Client: The target is a Streptomyces methyltransferase, possibly just one domain of it: MTPSSGGTAPPPDGRFDAAVRRYLRDRPLATVVALGEGLDTGFWRVDNGQLRWLTVEEPATAALRRMLLPDGPRWRTLTGRPAGPHWPAAVTRPALGVLVLAFGPPPASDALHDLCALCARRLPGATLLLDAPLRRRGVAGGRSRRASLFPPATAPALTEFRF

The starting binder is a nanobody, numbered sequentially along its chain: DVQLVESGGGLVQPGGSLRLSCAASGDTYGIEVMGWYRQAPGKQRELVATINVLGITKYADSVKGRFTISRDNAKNTVYLQMNSLRPEDTAVYYCNARKVYSKESQIDYWGQGTLVTVSS

The predicted pose of the binder on its target:
């Protein structure tokens, strides 16, 4: 194994893990949809034995993830765009809760609008969390509010949309 | 919808070489695997070689060491370099592109095929 230095990957964002644990307290059978978590292992950090986890990635990352983190009974890797039409169909228990996490840099306003519109249309009752500024409150079909799981002075709050 | 166009087939003597090309066009997002299959007269279609979006390749045992699959990501094109050709390699060669949505949900697209004849 020639390149072995990759074991020092950046630590996971604790704000998302904390938000997932909070959501699961009231909805232990929820489905978490992780849009663009890359090769992160969020499922295994927050698993409660009951939740289901869908990771959505672009083709190259999805292929790599399937190789390194093969699908299991309660976690799956899907290929698609964040606002693409196919991953919402993989949510088979939406009434038990759906928490959508959008990782990475804040999306452009058009991309955020499309994602919110998709969630409102296909997953009524879902919650979307992302690390984005609040300049786009009330976008397409969702209500926006700040969600803070950390002291405000040291970590910006995640933006929350409810559908 | 994905369209696949093959080229490069033809008549060649045993021991010769050919290079097949396959260009993908249309809605190519989600294509994770491209490859080549072949069908000789009266036989079932069989795998020759595949290459995925990460560049990982797979070959049928009958072609290992003689055939090389490669891709040009910028052109959505896959190639099959066929060296040391044998009469047994005579077949129609079909390009395949596979969209993968999940482990259980995949769609295959096929080209029209290109004939390779290896004959003295």
């Amino acid at each position: 194994m020639t390149p072995s230095s990759g074991g020092t990957a950046p630590p996971p964002d604790g704000r998302f893990d904390a938000a997932v644990r909070r959501y699961l307290r009231d909805r232990p059978l929820a489905t978490v949809v992780a849009l663009g978590e890359g090769l992160d292992t969020g499922f295994w950090r927050v698993d409660n034995g009951q939740l289901r986890w869908l990771t959505v990635e672009e083709p190259a990352t999805a292929a790599l993830r399937r190789m390194l983190l093969p699908d299991g009974p309660r976690w799956r890797t899907l290929t698609g765009r964040p606002a693409g039409p196919h991953w919402p169909a993989a949510v088979t228990r939406p009434a038990l809760g759906v928490l959508v996490l959008a990782f990475g840099p804040p999306p452009a306003s058009d991309a955020l609008h499309d994602l919110c519109a998709l969630c409102a249309r296909r997953l009524p009752g879902a919650t979307l969390l992302l690390d984005a500024p609040l300049r786009r409150r009330g976008v397409a079909g969702g209500r926006s509010r700040r969600a803070s799981l950390f002291p405000p002075a040291t970590a910006p709050a995640l933006t929350e949309f409810r559908f | 919808d994905v369209q696949l166009v093959e080229s490069g087939g033809g008549l060649v003597q045993p021991g010769g070489s050919l290079r097949l090309s396959c260009a993908a066009s249309g809605d190519t997002y989600g294509i994770e695997v491209m490859g080549w299959y072949r069908q000789a007269p009266g036989k079932q279609r069989e795998l020759v070689a595949t290459i995925n979006v990460l560049g990982i390749t797979k070959y049928a045992d009958s072609v290992k060491g003689r055939f090389t699959i490669s891709r040009d990501n910028a052109k959505n094109t896959v190639y099959l370099q066929m060296n040391s050709l044998r009469p047994e390699d005579t077949a129609v060669y079909y390009c395949n592109a596979r969209k993968v949505y999940s482990k259980e949900s995949q769609i295959d697209y096929w080209g029209q095929g290109t004939l390779v004849t290896v004959s003295s």

Consultant: Every structure and outcome here is a computed prediction, not a laboratory measurement.

Client: In the first round, are the binder substitutions Y101→F, K103→T and E104→D likely to reinforce the interaction?

Consultant: Yes, it is likely reinforced, and this becomes the running best. In CDR3, F101 keeps tyrosine's backbone hydrogen bonds to target R66 and T79 and its packing on H86. T103 hydrogen-bonds to target D71, which lysine only brushed. D104 gives up a salt bridge to target R76 but escapes the like charge of D71. No substitution can take sole credit.

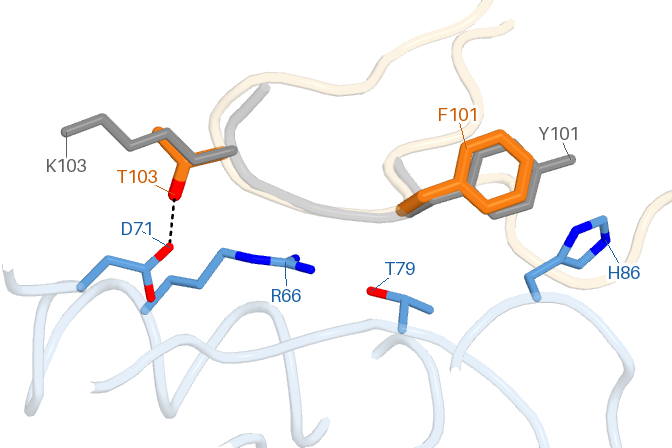
Y101→F and K103→T near target R66, D71, T79 and H86, with old side chains gray, new ones orange and target residues blue. Dashes in these pictures mark polar contacts in a single prediction; the description keeps to bonds found in a majority of the models.

Client: Do Y29→D, I31→L and D104→Y favour or disfavour binding?

Consultant: They strongly disfavour predicted binding, leaving no reliable pose. Binder I31 and D104 had little contact, but Y29 in CDR1 lay against target P59, G80 and R81, so losing its ring is a plausible cause.

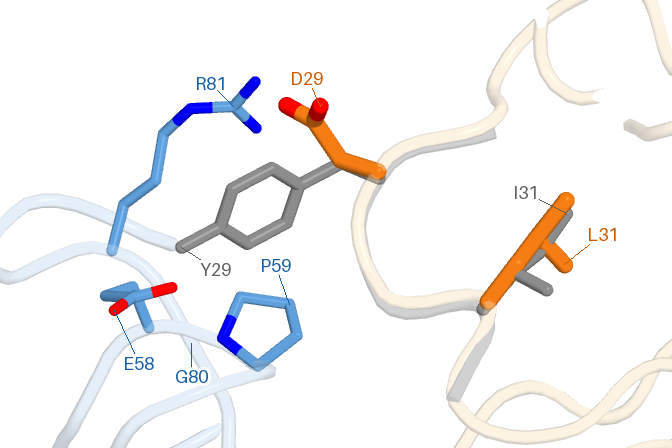
Y29→D and I31→L, overlaid on the earlier pose, near target P59, G80 and R81.

Client: Would Y29→R, G30→L and L54→P damage the interface?

Consultant: Yes, binding likely suffers badly, with no convincing placement. Besides removing the ring, this enlarges a glycine beside target P59 and T79 and replaces the CDR2 leucine covering helical target residues A60, A63 and L64. Any could be responsible.

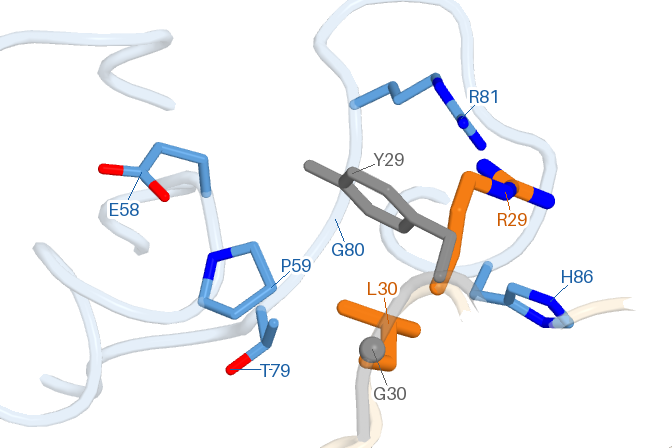
Y29→R and G30→L, overlaid on the earlier pose, near target P59, T79 and R81.

Client: Is the variant with G30→D, F101→W and D104→L an upgrade or a downgrade?

Consultant: A large predicted downgrade, without a dependable pose. Aspartate may not fit where glycine sat, or tryptophan may crowd target H86.

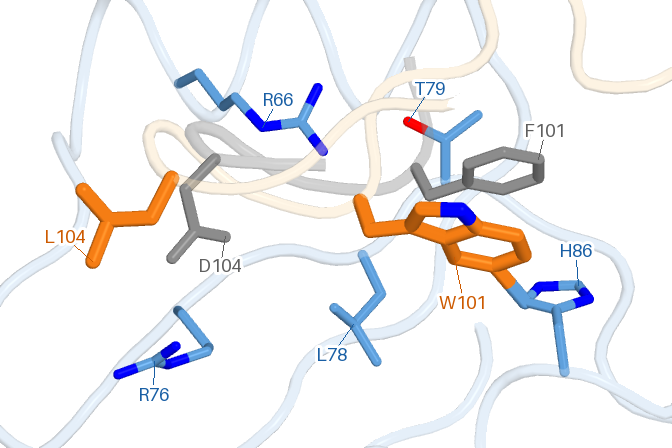
F101→W and D104→L near target R76, T79 and H86.

Client: If built, would a variant with Y29→A, F101→S and S102→E beat the running best?

Consultant: Probably not; it would fall far short, and its placement is uncertain. Both aromatic rings go, along with the serine that hydrogen-bonded to target R76. Small side chains presumably cannot cover the same surface.

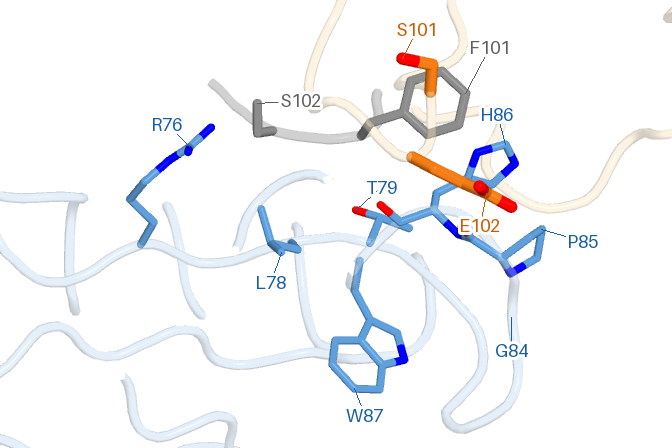
F101→S and S102→E, overlaid on the earlier pose, near target R76, H86 and W87.

Client: Is V100→T likely to strengthen the interaction?

Consultant: No, it is likely left as is. The hydrogen bond to target T79 comes from the backbone, which the similarly shaped threonine preserves. Binder E32 loses its contacts with target P59 and T79 at no evident cost.

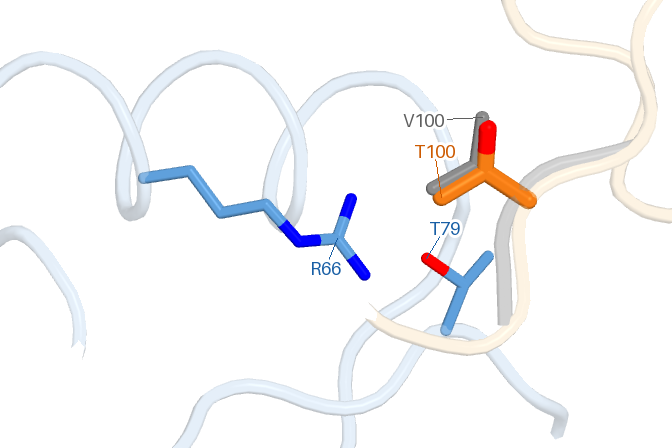
V100→T near target R66 and T79.

Client: Comment on whether Y29→N, F101→H and T103→H favour binding.

Consultant: They are predicted to disfavour it heavily, and no trustworthy pose emerges. Smaller, more polar residues replace both aromatics, and the threonine bonded to target D71 goes too, so the blame cannot be divided.

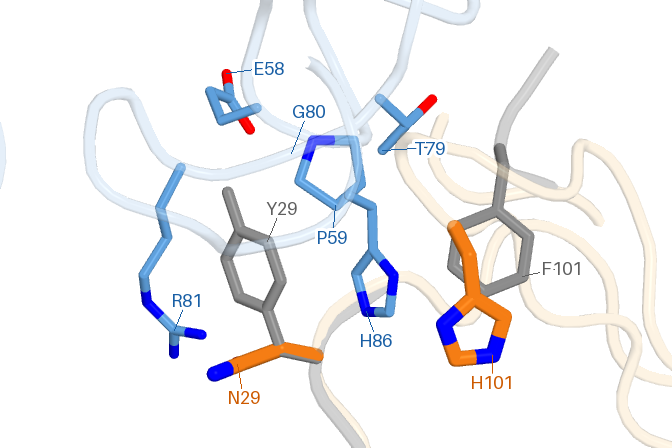
F101→H and Y29→N, overlaid on the earlier pose, near target P59, R81 and H86.

Client: Does V53→I harm the interface?

Consultant: No, it likely benefits binding, and joins the running best. Valine in CDR2 touched target A60; isoleucine also reaches P59, so its extra carbon probably fills out a nonpolar contact. Binder E32 trades target P59 and T79 for packing on A63.

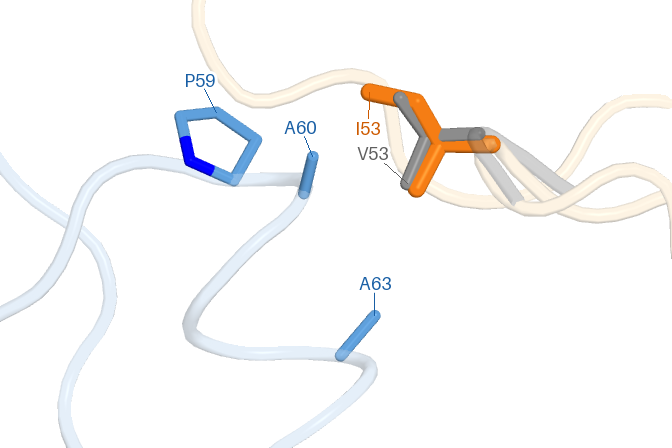
V53→I near target P59, A60 and A63.

Client: Is S102→F a step up or down?

Consultant: A predicted step down. Phenylalanine packs on the target's L54, R76, T77, L78 and A90, but serine's hydrogen bond to R76 disappears. Binder F101 also loses the contacts it has with target L78 and W87 in the running best, suggesting that the new ring displaces its neighbour.

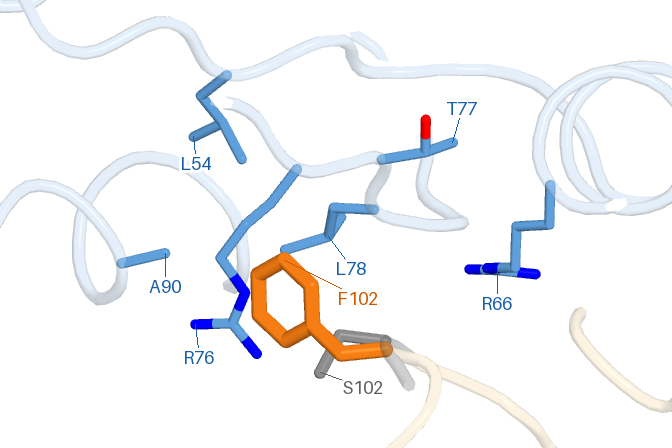
S102→F near target L54, R76, T77, L78 and A90.

Client: Would E32→D outdo the running best?

Consultant: Probably not; they'd be even. Glutamate in CDR1 packs on target A63 and forms a salt bridge with R66, while the shorter aspartate merely grazes A63. That bridge therefore seems dispensable, at least while the charge stays.

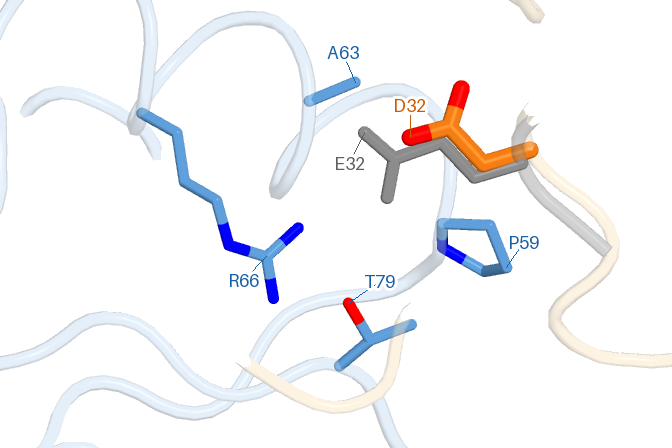
E32→D near target A63 and R66.

Client: Are L54→T, S102→T and D104→S likely to reinforce binding?

Consultant: No, it is likely much undermined. T54 only skims the target helix that leucine covered, T102 swaps the hydrogen bond to target R76 for packing on L78, and S104 makes no lasting contact. The lost helix packing and hydrogen bond are the likeliest causes.

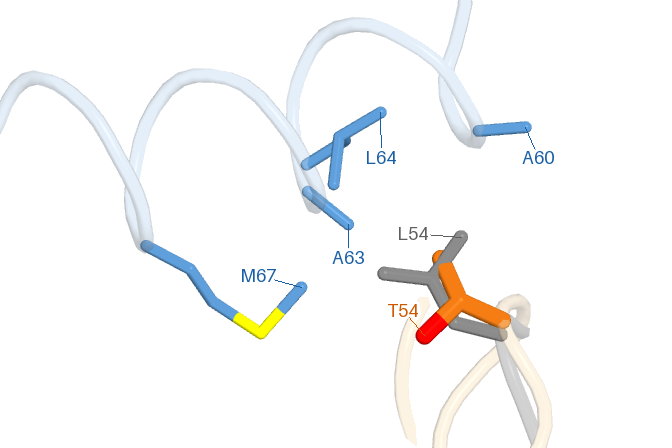
L54→T near target A60, A63, L64 and M67.

Client: Does E32→Q work for or against binding?

Consultant: Strongly against, in the prediction, with no credible pose. Glutamine keeps glutamate's size but drops its charge. Since aspartate is tolerated, negative charge near target R66 appears to matter more than length.

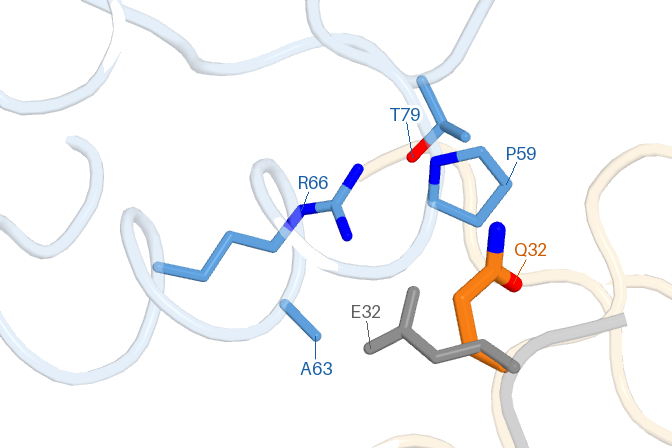
E32→Q, overlaid on the earlier pose, near target A63 and R66.

Client: Can you tell me whether Y29→T damages the interface?

Consultant: Yes, binding likely suffers greatly. Threonine makes no stable contact where tyrosine covered target P59, G80 and R81, and binder F101 loses target W87. This lone substitution suggests the broad ring is an anchor.

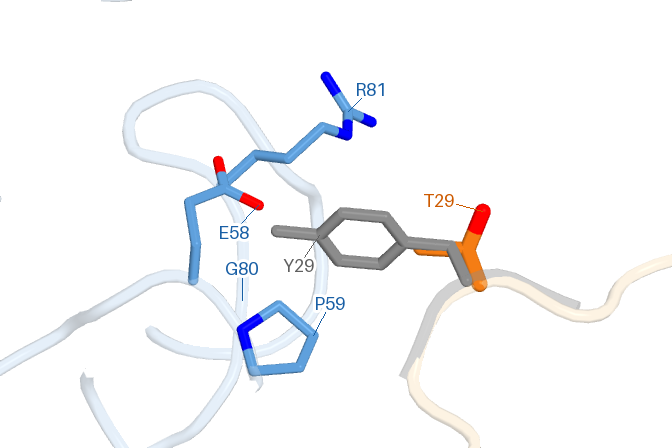
Y29→T near target P59, G80 and R81.

Client: Is F101→H an upgrade or a downgrade?

Consultant: A predicted downgrade. Histidine retains the backbone bonds and the packing on target H86, but loses L78 and W87. Those nonpolar neighbours probably prefer a larger, less polar ring.

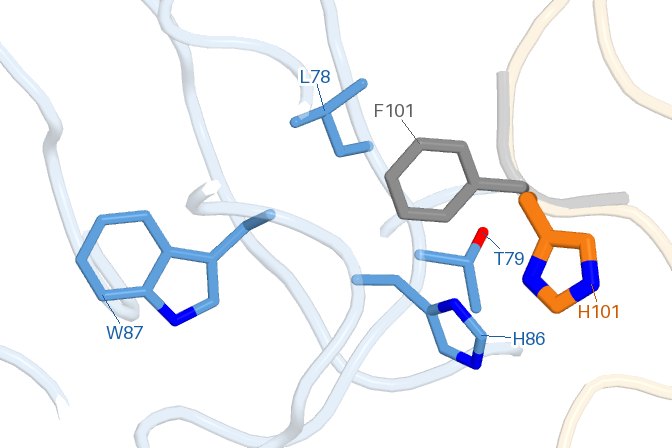
F101→H near target L78, H86 and W87.

Client: Would L54→F, S102→D and T103→S together beat the running best?

Consultant: Probably not; they would trail far behind. D102 gains a salt bridge to target R76 and S103 still bonds to D71. However, F54 loses target A60, binder I56 loses target M67, and binder F101 loses target W87. The new bridge apparently cannot offset the poorer packing.

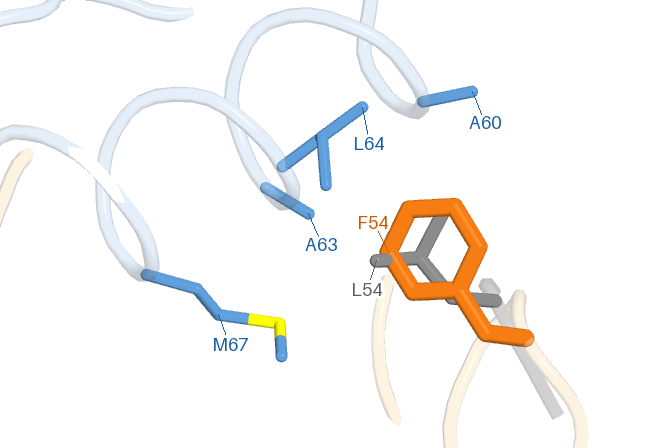
L54→F near target A60, A63, L64 and M67.

Client: Is G30→K likely to reinforce the interaction?

Consultant: No, it is likely severely undermined, with no reliable placement. Glycine hardly touches target P59, so contacts don't explain this. CDR1 may need glycine's flexibility or small size.

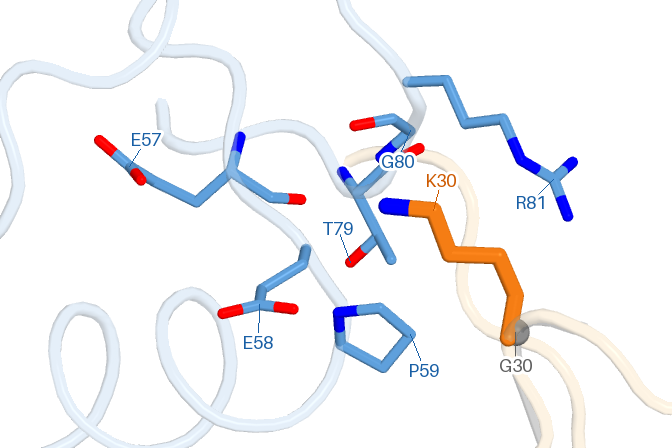
G30→K, overlaid on the earlier pose, near target E58, P59 and R81.

Client: Does V100→R favour or disfavour binding?

Consultant: It sharply disfavours predicted binding. The backbone bond to target T79 survives, but arginine presses against target R66, and binder F101 loses target W87. Bulk and like-charge repulsion are plausible reasons, given that compact, neutral threonine is tolerated.

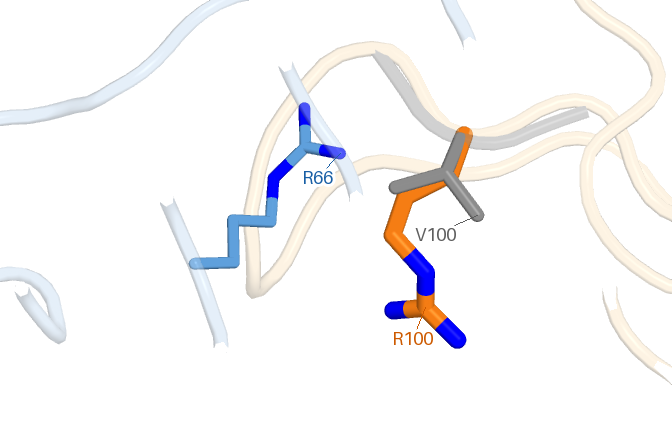
V100→R near target R66.

Client: Would Y29→L, G30→D and E32→V hurt the interface?

Consultant: Yes, binding likely suffers badly, and no convincing pose remains. CDR1 loses its ring, its glycine and its negative charge near target R66 at once, each of which earlier rounds suggest matters.

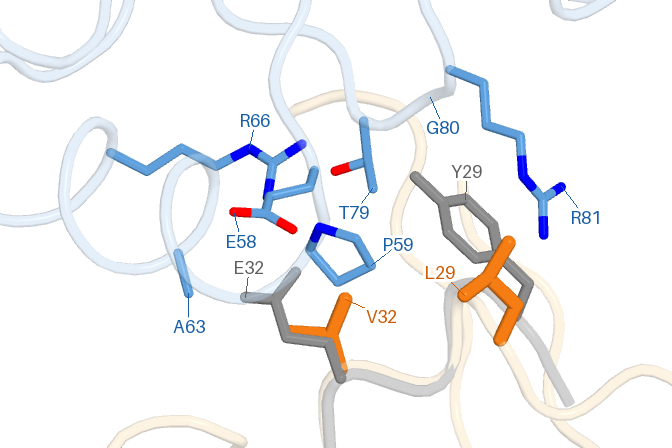
Y29→L and E32→V, overlaid on the earlier pose, near target P59, R66 and R81.

Client: Which design is best overall?

Consultant: The one carrying V53→I, Y101→F, K103→T and E104→D. It has a confidently modelled interface and is predicted to bind far better than the start.

Its sequence is: DVQLVESGGGLVQPGGSLRLSCAASGDTYGIEVMGWYRQAPGKQRELVATINILGITKYADSVKGRFTISRDNAKNTVYLQMNSLRPEDTAVYYCNARKVFSTDSQIDYWGQGTLVTVSS

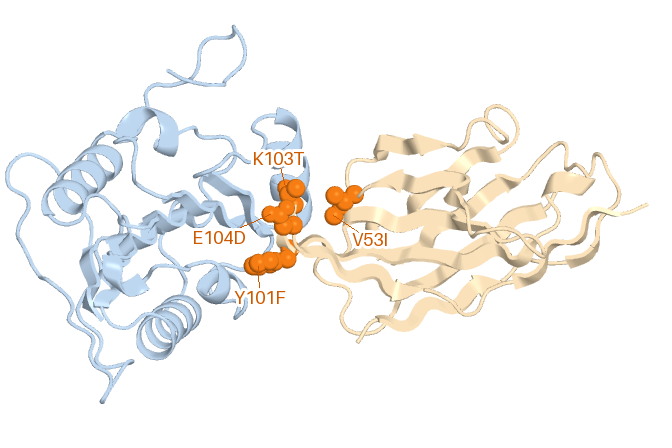
The final complex, with the target pale blue, the binder pale orange and side chains that differ from the start as orange spheres.

Client: What does this target want from a binder?

Consultant: The predictions favour nonpolar cover for the target helix from P59 to M67, supplied by binder I53, L54 and I56. In CDR1 they favour tyrosine at 29 against target P59, G80 and R81, glycine at 30, and an acidic residue at 32 near target R66.

In CDR3 they favour backbone hydrogen bonds from positions 100 and 101 to target T79, with valine or threonine at 100 and phenylalanine at 101 against target L78, H86 and W87. Small hydroxyl-bearing side chains at 102 and 103 bond to target R76 and D71.

They argue against shrinking the rings at 29 or 101, enlarging 30, neutralising 32, or placing arginine at 100 or phenylalanine at 102. Replacing L54 also looks risky, though it only ever changes alongside other substitutions. New contacts seem not to pay when they disturb existing packing.